# An antibody Fv against the charged helical face of a nuclear transport factor 2 family protein

A surface that mixes acidic and basic side chains with small nonpolar patches poses a chemical problem: a binder must cover the patches while compensating the charges it removes from water. The target here, a nuclear transport factor 2 family protein from Alphaproteobacteria, presented such a surface. All structures, and all gains, losses and neutral effects, were computed rather than measured.

Target: MRQTILAATALCLAGFSVTACQTAEPAAADASVPSVAEDEAAITALLDRQDEAWNAGDIEGFMDGYWQSPELRFASGGTVVRGYAPTLERYRTRYSSRAAMGTLDTSDLEIVRLSPDAAIVHGRWQLERENDTPGGLFTLVLRRMDGEWKIISDTTTSAD

Starting Fv: VH: QVQLVQSGAEVKKPGASVKVSCKVSGYTSKYSAVHWVRQAPGKGLEWMGGFIASLNYAIYAQKFQGRVTMTEDTSTDTAYMELSSLRSEDTAVYYCATEASKRGYGNWFDPWGRGTLVTVSS VL: QSALTQPPSASGSPGQSVTISCTGTSSDGDFYPAFSWYQQHPGKAPKLMIYEDSERPSGVPDRFSGSKSGNTASLTVSGLQAEDEADYYCSSVDPENIGRVFGTGTKVTVL

Residues were numbered sequentially along each chain. Each mutant was made from and compared with the baseline, the best design up to that point.

## CDR-H2 and the helical face

With phenylalanine in place of heavy-chain Tyr57, predicted binding was about the same. Both rings lay against target Ala85, Pro86 and Glu89, suggesting that the hydroxyl was dispensable. Some contacts lapsed elsewhere, including the salt bridge from heavy-chain Lys30 to target Asp64. Tyrosine was retained.

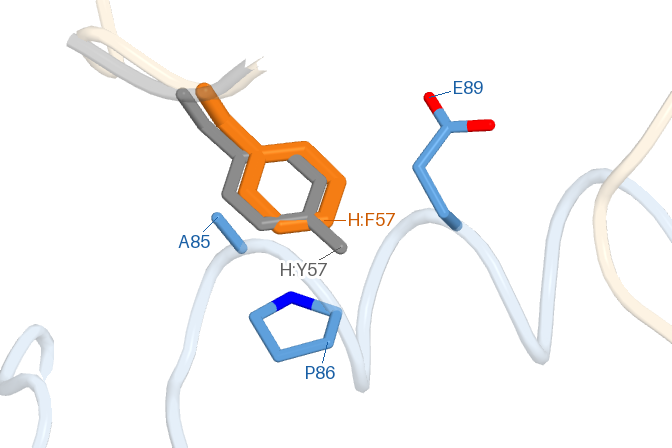
Phenylalanine (new, orange) in place of heavy-chain Tyr57 (old, gray), with target Ala85, Pro86 and Glu89 (blue). Each close-up shows one of several predicted models, with close polar atoms joined by dashes; a bond that most other predictions lack is treated as absent in the text.

Methionine in place of heavy-chain Tyr57 was predicted to bind far worse. No reliable complex emerged, but the contrast with phenylalanine suggested that the patch around target Pro86 preferred a flat ring to a flexible chain.

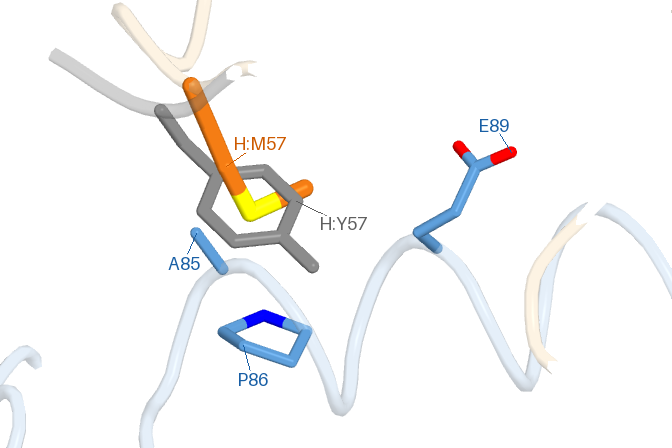
Methionine in place of heavy-chain Tyr57, with target Ala85, Pro86 and Glu89.

A heavy-chain mutant with threonine in place of Lys30, asparagine in place of Tyr57, valine in place of Ile59 and threonine in place of Gly104 was predicted to bind far worse. The original residues had engaged target Asp64, the Pro86 patch, Glu89 and Arg92, respectively. The mutant could not be placed with confidence, and no single replacement could be blamed.

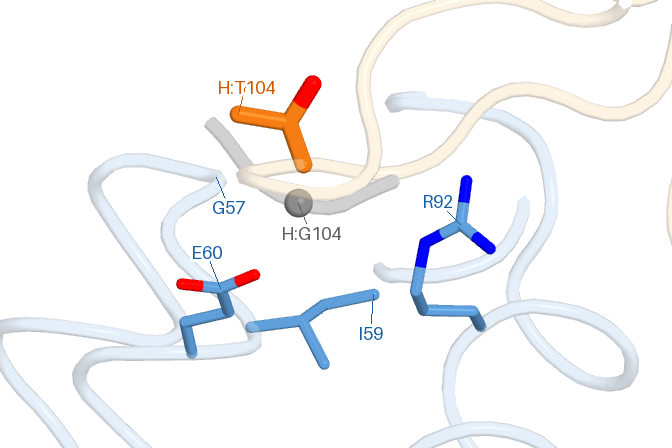
Threonine in place of heavy-chain Gly104, with target Gly57, Ile59, Glu60 and Arg92.

## The light-chain loops

Histidine in place of light-chain Val93 left predicted binding essentially unchanged. Either side chain rested on target Thr93, so the larger, polar ring apparently added nothing, and valine stayed.

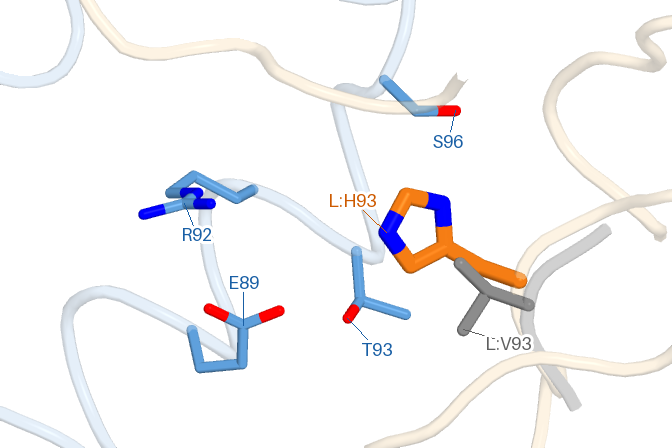
Histidine in place of light-chain Val93, with target Glu89, Arg92, Thr93 and Ser96.

With proline in place of light-chain Gly29, the Fv was predicted to bind far better and became the baseline. Neither residue touched the target consistently, but light-chain Pro33 gained a backbone hydrogen bond to target Ser97. Proline restricts backbone motion and may have settled CDR-L1 into a useful shape. The gain came even though light-chain Asp30 approached the like-charged target Asp132 and heavy-chain Tyr31 lost its packing against target Tyr84.

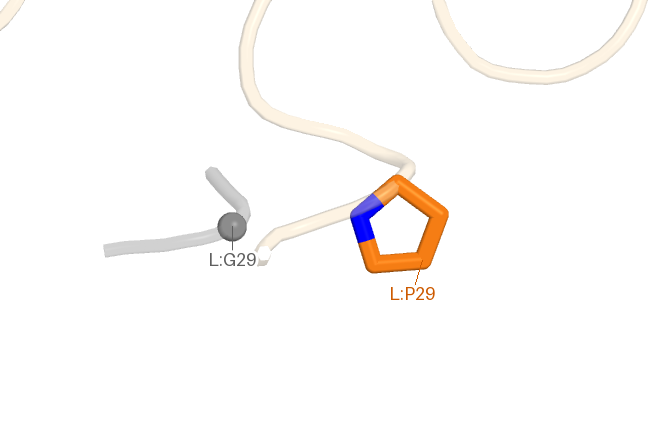
Proline in place of light-chain Gly29, with the old binder overlaid on the new pose and no target residue close enough to draw.

Leucine in place of light-chain Ile98 was predicted to bind worse. It kept contact with target Glu89 and Arg90 and also reached Thr93, but the bond from light-chain Pro33 to target Ser97 disappeared, perhaps outweighing the extra packing.

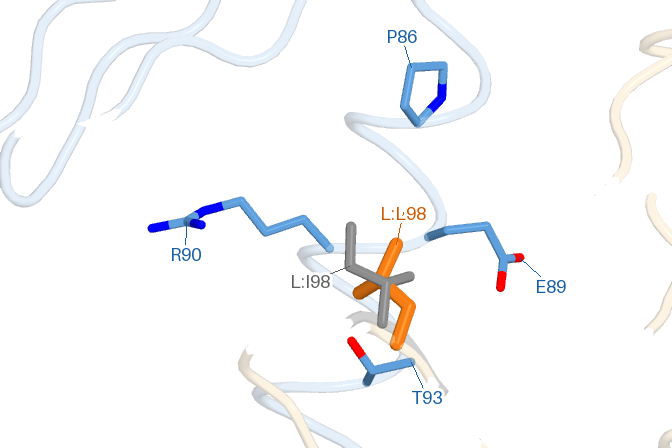
Leucine in place of light-chain Ile98, with target Pro86, Glu89, Arg90 and Thr93.

## The heavy-chain loops around target Glu60 and Arg92

The mutant with lysine in place of heavy-chain Arg103 was predicted to bind better and was carried forward. Both residues packed against target Asp58 and made main-chain hydrogen bonds with target Ile59 and Glu60. Lysine gave up arginine's salt bridges to target Asp58 and Glu60, so the contacts did not explain the gain.

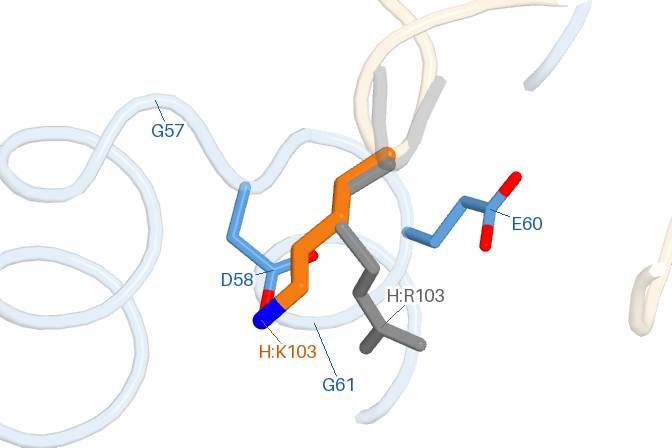
Lysine in place of heavy-chain Arg103, with target Gly57, Asp58, Glu60 and Gly61.

Histidine in place of heavy-chain Lys103 was predicted to bind worse, although the same contacts persisted. Being mostly uncharged at neutral pH, histidine may have complemented this acidic patch less well.

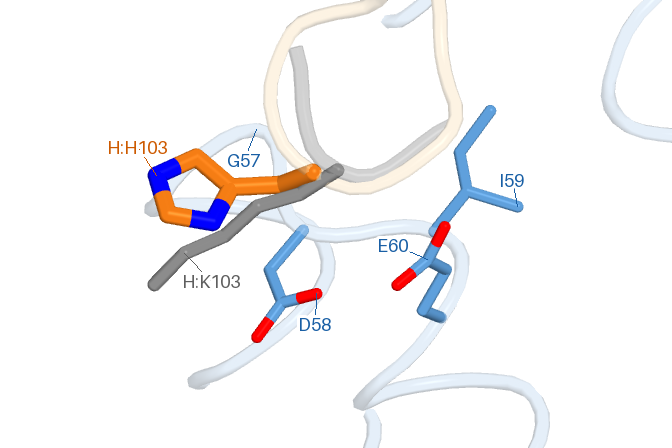
Histidine in place of heavy-chain Lys103, with target Gly57, Asp58, Ile59 and Glu60.

With aspartate in place of heavy-chain Tyr31, predicted binding was far worse. Tyrosine had covered target Glu60 and Leu88 and hydrogen-bonded to Tyr84. Aspartate lost these contacts and put a negative charge beside target Glu60, probably adding repulsion. The salt bridge from heavy-chain Lys30 to target Asp64 also broke.

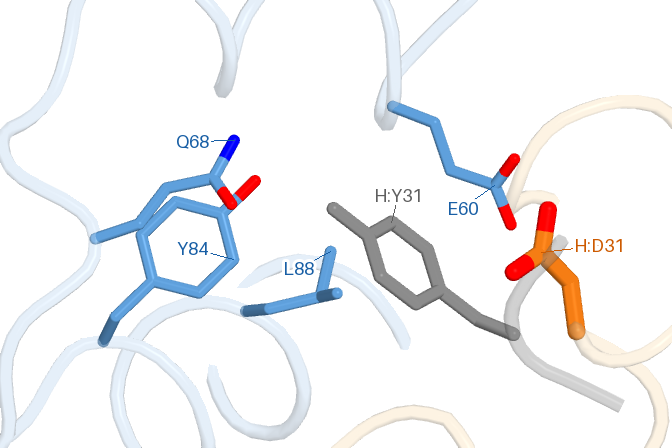
Aspartate in place of heavy-chain Tyr31, with target Glu60, Gln68, Tyr84 and Leu88.

Leucine in place of heavy-chain Gly106 was predicted to bind worse. Glycine's main-chain hydrogen bond with target Ser96 gave way to packing against target Arg92. A new backbone hydrogen bond between heavy-chain Tyr31 and that arginine evidently did not compensate.

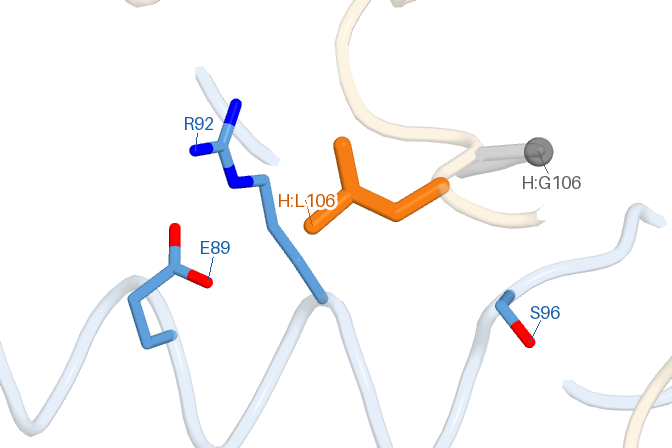
Leucine in place of heavy-chain Gly106, with target Glu89, Arg92 and Ser96.

Alanine in place of heavy-chain Gly106 was also predicted to bind worse. It only grazed target Ser96, again without the hydrogen bond, suggesting that this close backbone approach depended on glycine's small size or flexibility.

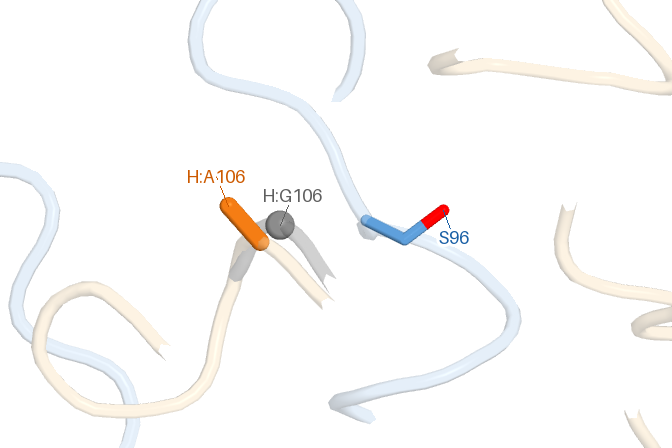
Alanine in place of heavy-chain Gly106, with target Ser96.

## The CDR-H2 and CDR-L1 flanks and the central loops

Tryptophan in place of heavy-chain Leu55 gave a mutant predicted to bind worse. The indole added target Leu88 to leucine's contacts with Tyr84 and Ala85. However, heavy-chain Lys30 lost its salt bridge and heavy-chain Tyr31 its hydrogen bond to target Tyr84, as though the added bulk had displaced CDR-H1.

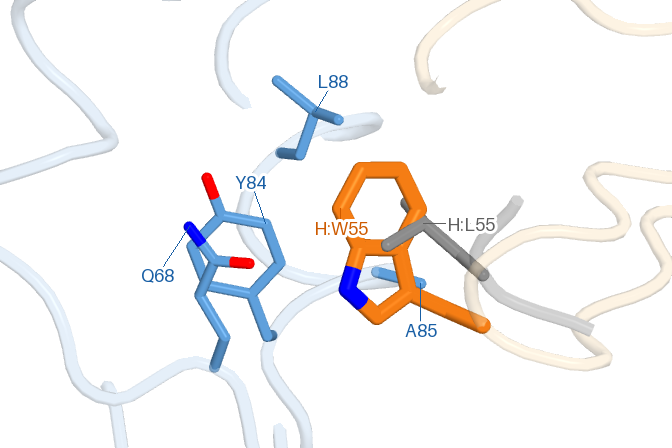
Tryptophan in place of heavy-chain Leu55, with target Gln68, Tyr84, Ala85 and Leu88.

Lysine in place of heavy-chain Leu55 was combined with light-chain replacements: glutamate in place of Asp28, leucine in place of Tyr32 and isoleucine in place of Arg100. This mutant was predicted to bind far worse and had no dependable binding mode. Possible causes, none isolated, included removing the light-chain Arg100 salt bridge to target Glu89 and the light-chain Tyr32 hydrogen bond to target Asp132.

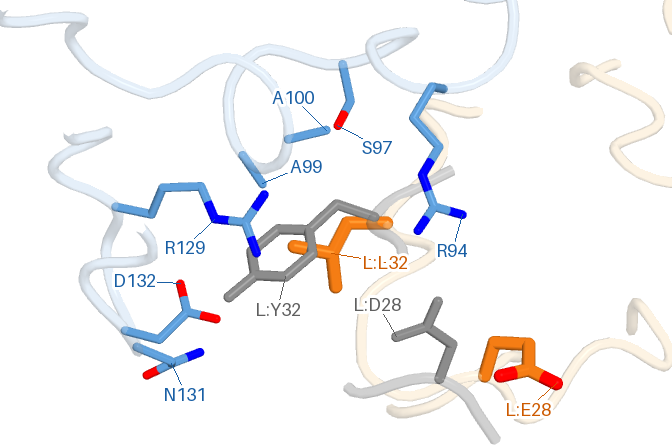
Leucine in place of light-chain Tyr32 and glutamate in place of light-chain Asp28, with target residues including Arg94, Ser97, Arg129 and Asp132.

Another mutant carried isoleucine in place of heavy-chain Val34, leucine in place of heavy-chain Asn107, lysine in place of light-chain Tyr32 and leucine in place of light-chain Ile98. It was predicted to bind better and became the baseline. Light-chain Lys32 exchanged tyrosine's hydrogen bond to target Asp132 for a salt bridge, though it lost target Ala99 and lay near the positive Arg129. Heavy-chain Leu107 packed against target Arg92 and Thr93, whereas asparagine had only brushed the surface.

Light-chain Leu98 reached beyond target Glu89 to Pro86 and Arg90, while heavy-chain position 34 still made no lasting contact. Light-chain Ala34 gained a backbone hydrogen bond to target Ser96, and heavy-chain Gly104 lost its own to target Arg92. Charge pairing and fuller packing may both have helped, but credit could not be assigned, and light-chain Leu98 alone had been unfavorable on an earlier baseline.

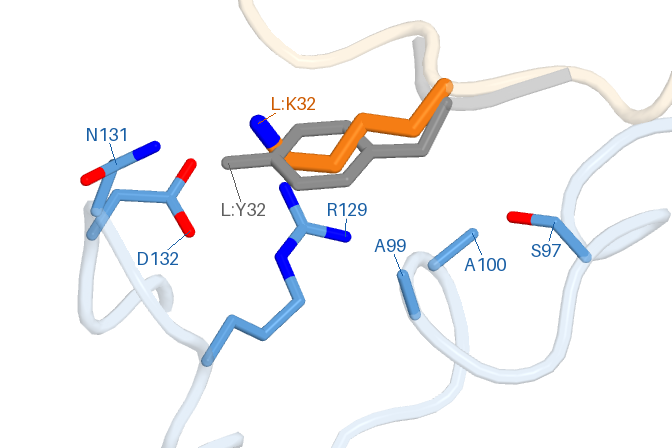
Lysine in place of light-chain Tyr32, with target residues including Ser97, Ala100, Arg129 and Asp132.

With leucine in place of heavy-chain Ser101, proline in place of heavy-chain Gly104, leucine in place of light-chain Phe31 and arginine in place of light-chain Lys32, the Fv was predicted to bind far worse. Heavy-chain Leu101 lost serine's faint contact with target Glu60, while the proline engaged target Glu60 and Arg92. Light-chain Leu31 leaned on target Arg94, and light-chain Arg32 kept the bridge to target Asp132 but not the bond to Ser97. Heavy-chain Lys103 lost its main-chain hydrogen bonds, and heavy-chain Glu99 its salt bridge to target Arg92. CDR-H3 may thus have been distorted, though the replacement responsible was not isolated.

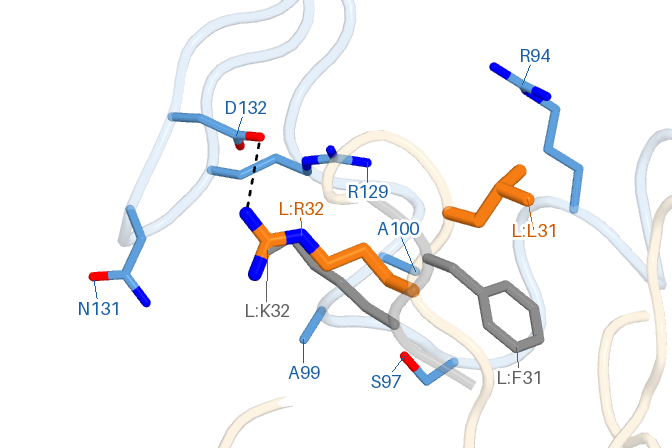
Arginine in place of light-chain Lys32 and leucine in place of light-chain Phe31, with target residues including Arg94, Ser97, Arg129 and Asp132.

Glutamine in place of heavy-chain Gly104 was predicted to bind worse. Like glycine it skimmed target Ile59 and Glu60, but it no longer reached Arg92. Light-chain contacts with target Ser96 and Ser97 were also lost, suggesting that accommodating a side chain here shifted the Fv.

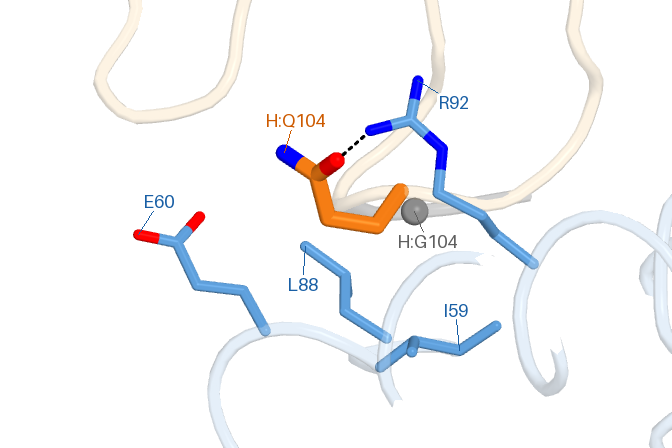
Glutamine in place of heavy-chain Gly104, with target Ile59, Glu60, Leu88 and Arg92.

## The whole interface

The best design carried heavy-chain Ile34, Lys103 and Leu107 with light-chain Pro29, Lys32 and Leu98. Its interface was modelled with confidence, and it was predicted to bind far better than the starting Fv.

Final Fv: VH: QVQLVQSGAEVKKPGASVKVSCKVSGYTSKYSAIHWVRQAPGKGLEWMGGFIASLNYAIYAQKFQGRVTMTEDTSTDTAYMELSSLRSEDTAVYYCATEASKKGYGLWFDPWGRGTLVTVSS VL: QSALTQPPSASGSPGQSVTISCTGTSSDPDFKPAFSWYQQHPGKAPKLMIYEDSERPSGVPDRFSGSKSGNTASLTVSGLQAEDEADYYCSSVDPENLGRVFGTGTKVTVL

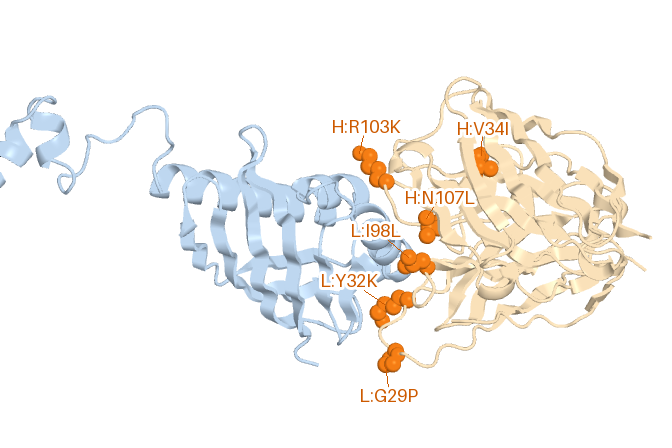
The final complex, with the target pale blue, the binder pale orange and side chains that differ from the start as orange spheres.

On the heavy-chain side, the predictions favored tyrosine at 31, leucine at 55 and an aromatic ring at 57 over the target helix from Tyr84 to Leu88. In CDR-H3 they favored lysine at 103 and glycine at 106 for backbone pairing, with glycine at 104. On the light-chain side they favored proline at 29, away from direct contact. Light-chain Lys32 and Leu98 and heavy-chain Ile34 and Leu107 were supported only as a set.

The favored model also paired heavy-chain Lys30 and Glu99 with target Asp64 and Arg92, and light-chain Asp28, Asp30, Lys32 and Arg100 with target Arg94, Arg129, Asp132 and Glu89, respectively. The predictions disfavored an acid facing target Glu60, loss of the ring at heavy-chain 57, side chains on the CDR-H3 glycines, and extra packing bought at the cost of existing hydrogen bonds.